Target, a DUF1330 domain-containing protein: MSAYVVFTRESTSDAEQMAQYAEKAPLAREGRDLTPLAFYGKFEVLEGSDIEGAVILRFPDMAAAREWYNSPEYQDALQHRLKGANYRVFIIEGLKETV

Starting binder, a 67-residue minibinder: DKNSESKEDVEQLERYYQYVIQELLELMLKALKKMDDPEERKEFIKHFYGVIKNIYRTFRKELRRNR

The two are predicted to dock like this:
């Protein structure tokens, strides 16, 4: 079953750190089965607190998502994101596709 | 079906990197509005341009792999 990593950016405090994250994070996706389904596209908050944007990435399974998150390349980029912005980030298992 | 998606994969890759660049530009513009020192602004813009160039190089590499 596919797995999805969901990001919501709640606030940004250091744009330079976010620039460093943006430069490094793509290097962690190279050679991985990772599909961006949404990446800071147009959004509308229907309920709850405002956000600045959202990202949805699909992986083949939960293990692949964890392996990417824990990879040295992503962990290096992540240090910049943690310093630059406040996010919620979680992995959720998807449903099986039906024909 | 799956083999016929090569053109759509390239278009999706282009849209993805367009959003990356667009989002980064919006963040940088917000930061620039808070900067008053001309030298800080100048150095920030120089660094930002370097980041954009590096992201574009990554995009070009991925594009070549997705003939």
């Amino acid at each position: 079953m596919s797995a999805y990593v969901v990001f919501t950016r709640e606030s940004t405090s250091d744009a330079e750190q976010m620039a460093q994250y943006a430069e490094k994070a793509p290097l962690a996706r190279e050679g991985r089965d990772l599909t961006p389904l949404a990446f800071y596209g147009k959004f509308e908050v229907l309920e709850g607190s405002d956000i600045e944007g959202a990202v949805i990435l699909r992986f083949p399974d939960m293990a692949a998502a964890r392996e990417w998150y824990n990879s040295p390349e992503y962990q290096d980029a992540l240090q910049h994101r943690l310093k630059g912005a406040n996010y919620r980030v979680f992995i959720i298992e998807g449903l099986k596709e039906t024909v | 079906d799956k083999n016929s998606e090569s053109k759509e994969d390239v278009e999706q890759l282009e849209r993805y990197y367009q959003y990356v660049i667009q989002e980064l530009l919006e963040l940088m513009l917000k930061a620039l509005k808070k900067m008053d020192d001309p030298e800080e602004r100048k150095e920030f813009i120089k660094h930002f341009y370097g980041v954009i160039k590096n992201i574009y190089r990554t995009f070009r590499k991925e594009l070549r792999r997705n003939r």

All structures and binding outcomes described here are computed predictions, not measurements.

## Design 1

Y19F and L27Y alter helix 1 of the starting binder, the initial template, which has no reliable pose from which to read contacts. The design underperforms in silico. Its placement is also uncertain, leaving no structural explanation.

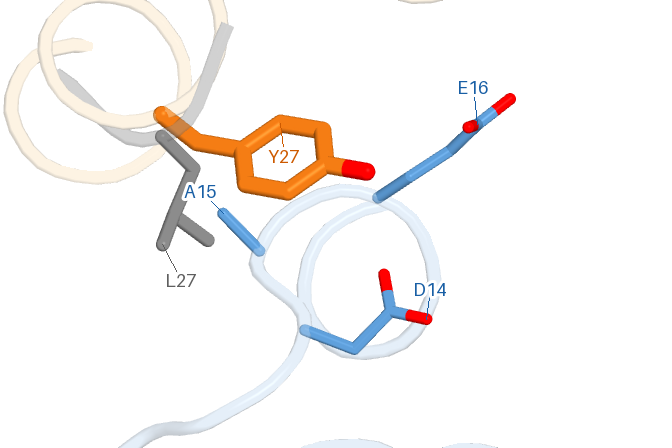
L27Y near target D14, A15 and E16, with the old side chain in gray, the new one in orange and target residues in blue. In every panel, a dashed line is a polar contact in that particular model; some don't hold up in repeat predictions, and the text doesn't count them.

## Design 2

Y16N and E23R in helix 1 are combined with H47Y in helix 2, all at positions without established contacts. The design ranks lower than the template and finds no dependable binding mode.

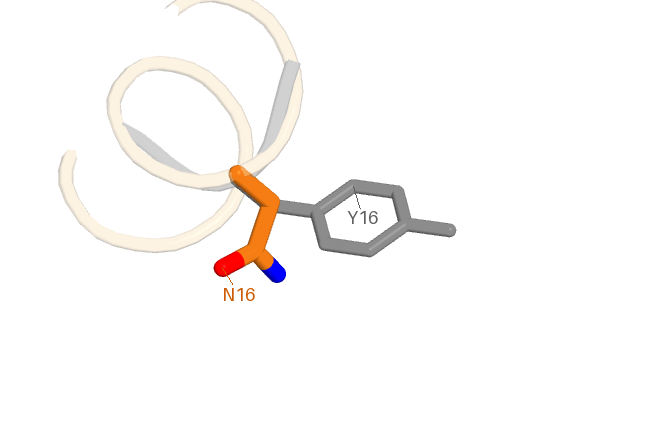
Y16N, with no target residue close enough to draw.

## Design 3

Y16L and I55M place an aliphatic side chain in each helix, replacing residues whose partners are unknown. Binding is predicted to be weaker, and the pose stays unresolved.

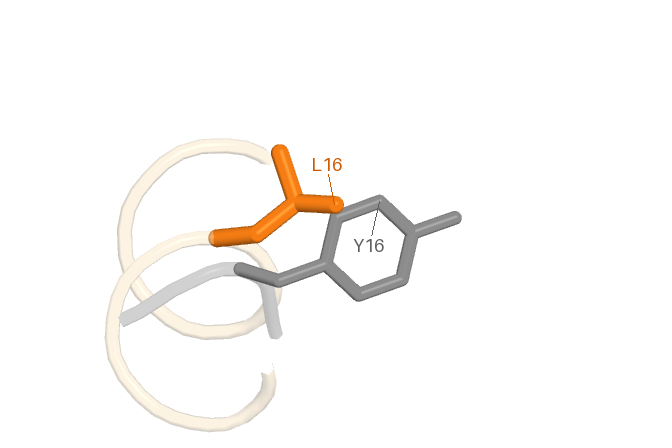
Y16L, with no target residue in the immediate vicinity.

## Design 4

E23F removes a charge from helix 1 and V51K adds one to helix 2; neither original residue has assignable contacts. The design ranks about level with the template, which is retained. No clear interface emerges.

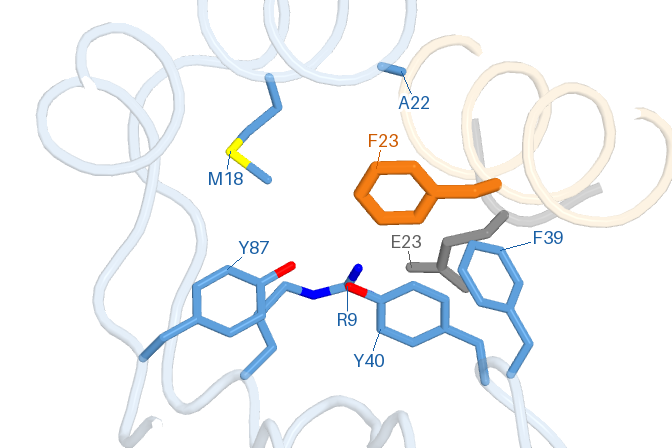
E23F beside target R9, M18, A22, F39, Y40 and Y87.

## Design 5

L27Y is paired with H47Q, again at positions with no defined partners. The pair is predicted to impair binding. The pose remains too uncertain to show why.

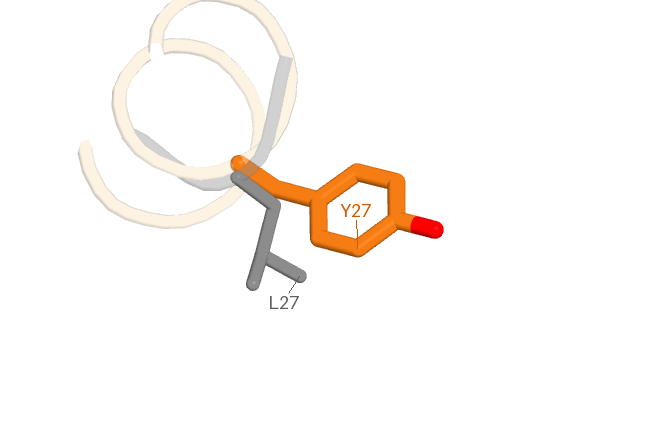
L27Y, with no target residue near enough to show.

## Design 6

Y16F and H47F put a phenylalanine in each helix, replacing more polar rings without known contacts. The design is predicted to bind far more tightly and becomes the template.

A well-defined pose appears. Binder F16 rests against target R29, P36 and F39, while binder F47 lies on target E16, A19 and Q20. Nonpolar rings probably suit these patches because they cover hydrophobic residues and the carbon stems of polar ones without burying a polar group of their own. The individual contributions of the mutations are not separated.

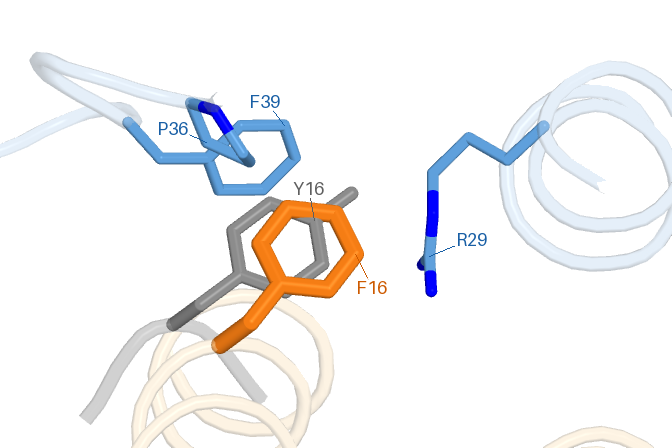
Y16F with target R29, P36 and F39.

## Design 7

The mutations are L24H, F47L and E62D. In the template, L24 contacts target A19 and A22, F47 covers target E16, A19 and Q20, and E62 in helix 2 forms a salt bridge with target R29.

The design ranks far lower and loses its defined pose. A polar histidine facing alanines, a smaller side chain at 47 and an acid with shorter reach could each be responsible.

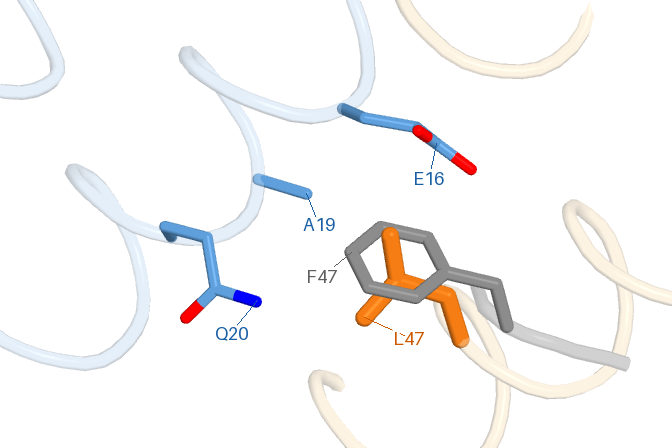
F47L with target E16, A19 and Q20.

## Design 8

Y19A removes a ring that lies against target F39. R65K, in helix 2, replaces an arginine that packs and forms a salt bridge with target E30.

This is expected to be a much weaker binder, and it has no reliable pose. Lysine keeps the charge but may pair with glutamate less effectively than arginine's broad guanidinium group, although this design alone cannot apportion the loss.

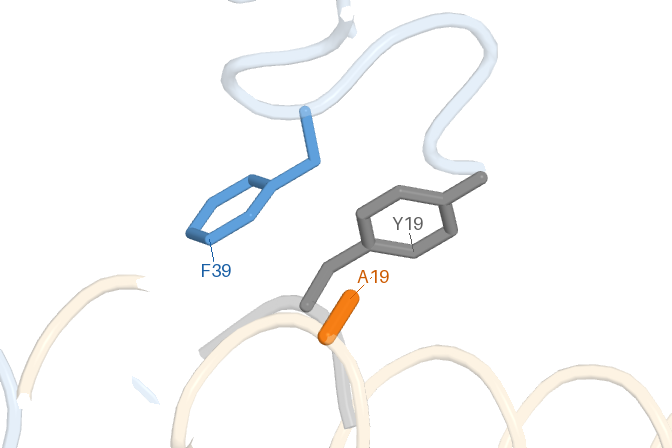
Y19A beside target F39.

## Design 9

K30M in helix 1 replaces a lysine that only grazes target E52, and F44V in helix 2 replaces a ring resting on target E16. The design outperforms the template in silico and takes its place.

Binder M30 packs against target T12, while V44 retains only a marginal contact with target E16. Elsewhere, binder L27 moves from target T12 to A15 and M18, and binder T58 reaches target P26; binder L24 and I55 lose their packing with target A22. The gain may reflect better nonpolar seating of helix 1, but cannot be assigned to either mutation.

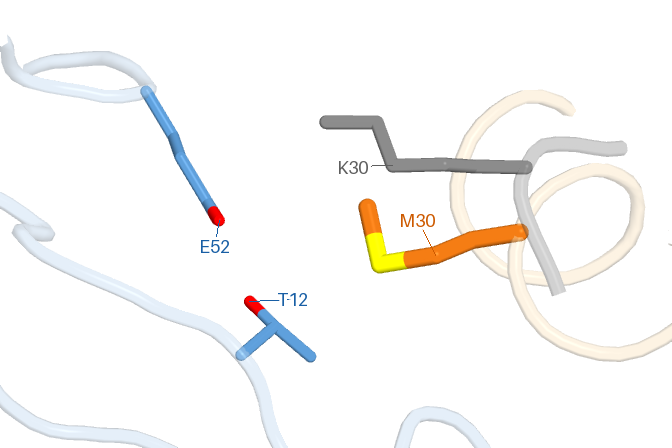
K30M with target T12 and E52.

## Design 10

Y19A is combined with M35V and I55V. Binder Y19 contacts target F39 and G41, the loop residue M35 has no persistent partner, and I55 brushes target A22 and E23. The combination is predicted to improve binding and is adopted as the template.

Binder A19 still touches target F39, V55 packs against target E23, and V35 remains unengaged. Binder L24 regains target A22. Binder Y17 exchanges a hydrogen bond to target R29 for packing on P26, which binder T58 leaves. Smaller side chains may let the helices settle differently. Since Y19A is tolerated here, R65K becomes the likelier cause of the loss in design 8, though the backgrounds differ.

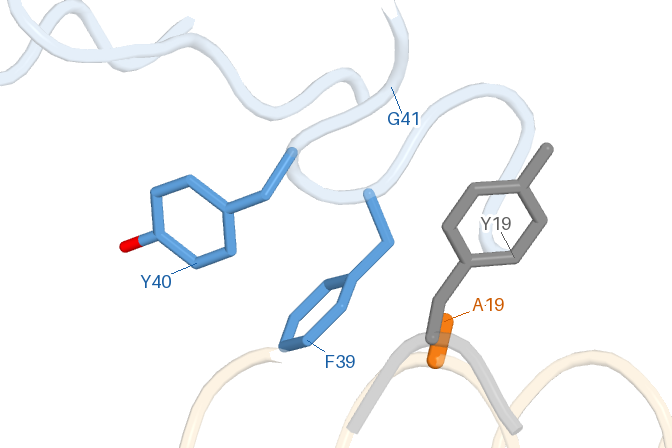
Y19A with target F39, Y40 and G41.

## Design 11

V20H replaces a helix 1 valine that contacts target F39, and K46E reverses a helix 2 charge with no lasting target contact. The design is predicted to bind more weakly.

Binder H20 keeps F39, packs on target A22 and donates a hydrogen bond to its backbone, while E46 stays unengaged. The added contacts may not repay the cost of burying a larger, polar ring.

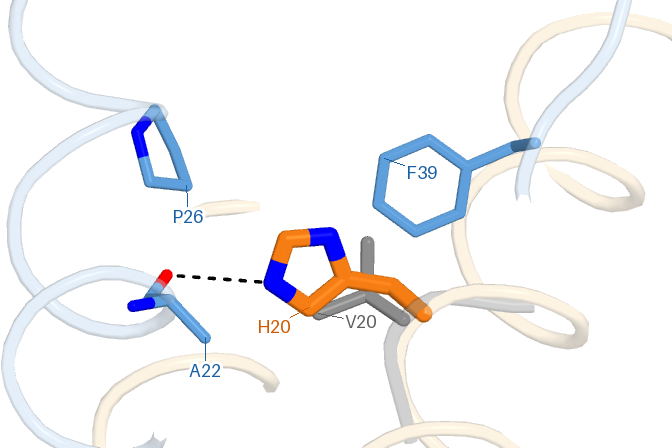
V20H with target A22, P26 and F39.

## Design 12

V20H, at the contact with target F39, is joined by E26S and I45V, at positions without steady partners. The result ranks lower than the template.

Binder H20 touches target A22 and F39, and S26 and V45 remain out of contact. Binder Y17 loses target P26, possibly because the histidine crowds this patch.

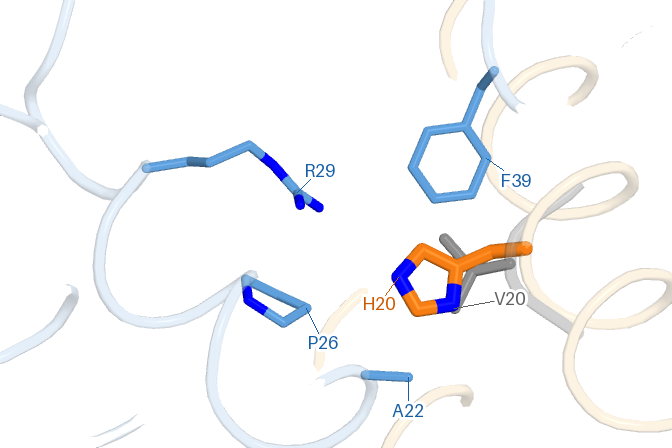
V20H among target A22, P26, R29 and F39.

## Design 13

E8A changes an unengaged helix 1 residue, and V20H again replaces the valine against target F39. The design underperforms in silico.

Binder H20 now lies on target P26 and F39, while A8 gains no partner. V20H is common to designs 11 to 13, suggesting that this nonpolar site prefers compact valine to histidine.

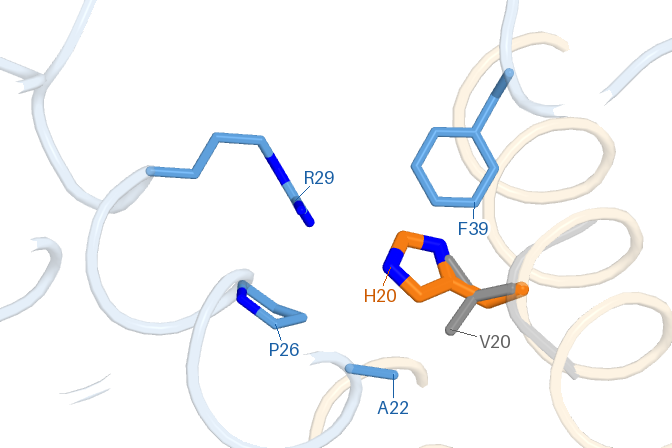
V20H facing target A22, P26, R29 and F39.

## Design 14

E8A and N66L alter residues near opposite ends of the binder, neither in steady contact with the target. Predicted binding is essentially unchanged, and the template is kept. Neither replacement engages the target, and the tolerance of E8A further implicates V20H in design 13.

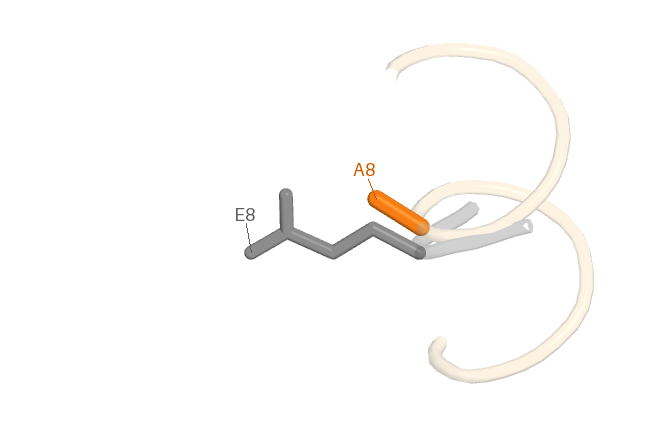
E8A, with no target residue close enough to draw.

## Design 15

Q22E in helix 1, with K46E and R60E in helix 2, adds negative charge at positions lacking persistent contacts. The design ranks on a par with the template, which stays. The glutamates find no partners, which probably explains their neutrality and points to V20H as the liability in design 11.

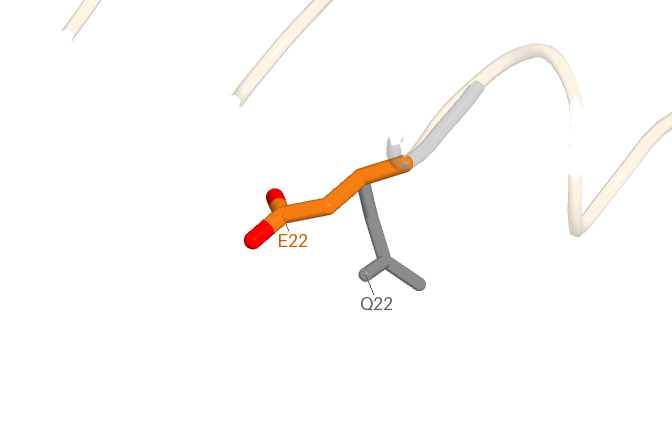
Q22E, with no target residue nearby.

## Design 16

D9A replaces an unengaged helix 1 aspartate, and Y17L replaces the ring lying on target P26. No clear change in binding is predicted, so the template stands. Neither new residue holds a target contact, but binder F59 now packs against P26 and may compensate for the lost ring.

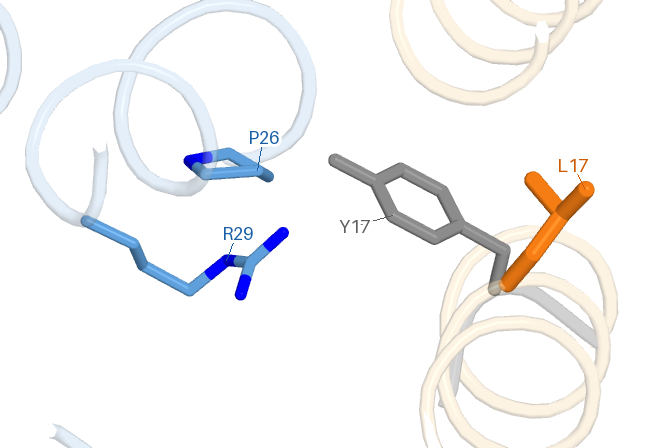
Y17L with target P26 and R29.

## Final design and target preferences

Design 10 is the best overall, ranking far higher than the starting binder and having a confidently predicted interface. It carries Y16F, Y19A, K30M, M35V, F44V, H47F and I55V.

Final binder: DKNSESKEDVEQLERFYQAVIQELLELMLMALKKVDDPEERKEVIKFFYGVIKNVYRTFRKELRRNR

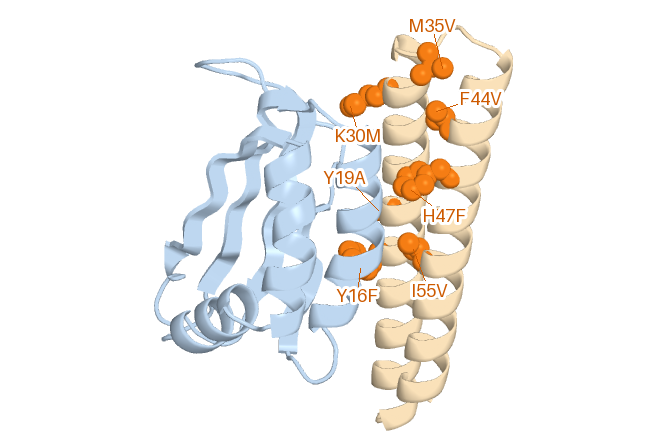
The final complex, with the target in pale blue, the binder in pale orange and side chains that differ from the start as orange spheres.

The predictions favor a largely nonpolar face spanning both binder helices. Phenylalanines at binder positions 16 and 47, which arrived together with the defined pose, cover target R29, P36 and F39 and target E16 and Q20, respectively. Compact A19 and V20 of the binder meet target F39. Binder L24, L27, F48, V51 and V55 line the target helix from A15 to E23, and binder M30 reaches target T12. The ring at binder position 17 appears replaceable.

Polar contacts border this face. Binder E23, E62 and R65 form salt bridges with target R9, R29 and E30, respectively. Binder K34 hydrogen-bonds to the backbone of target S13, and binder N54 to target E23. Several of these positions were never varied, so their support comes from the modelled pose alone.

The most consistent thing to avoid is histidine at binder position 20. The predictions also caution against a polar residue at 24, a smaller one at 47 and shorter charged side chains at 62 and 65, although these were tested only in combinations. Mutations at unengaged binder positions such as 8, 22, 46, 60 and 66 are expected to offer little.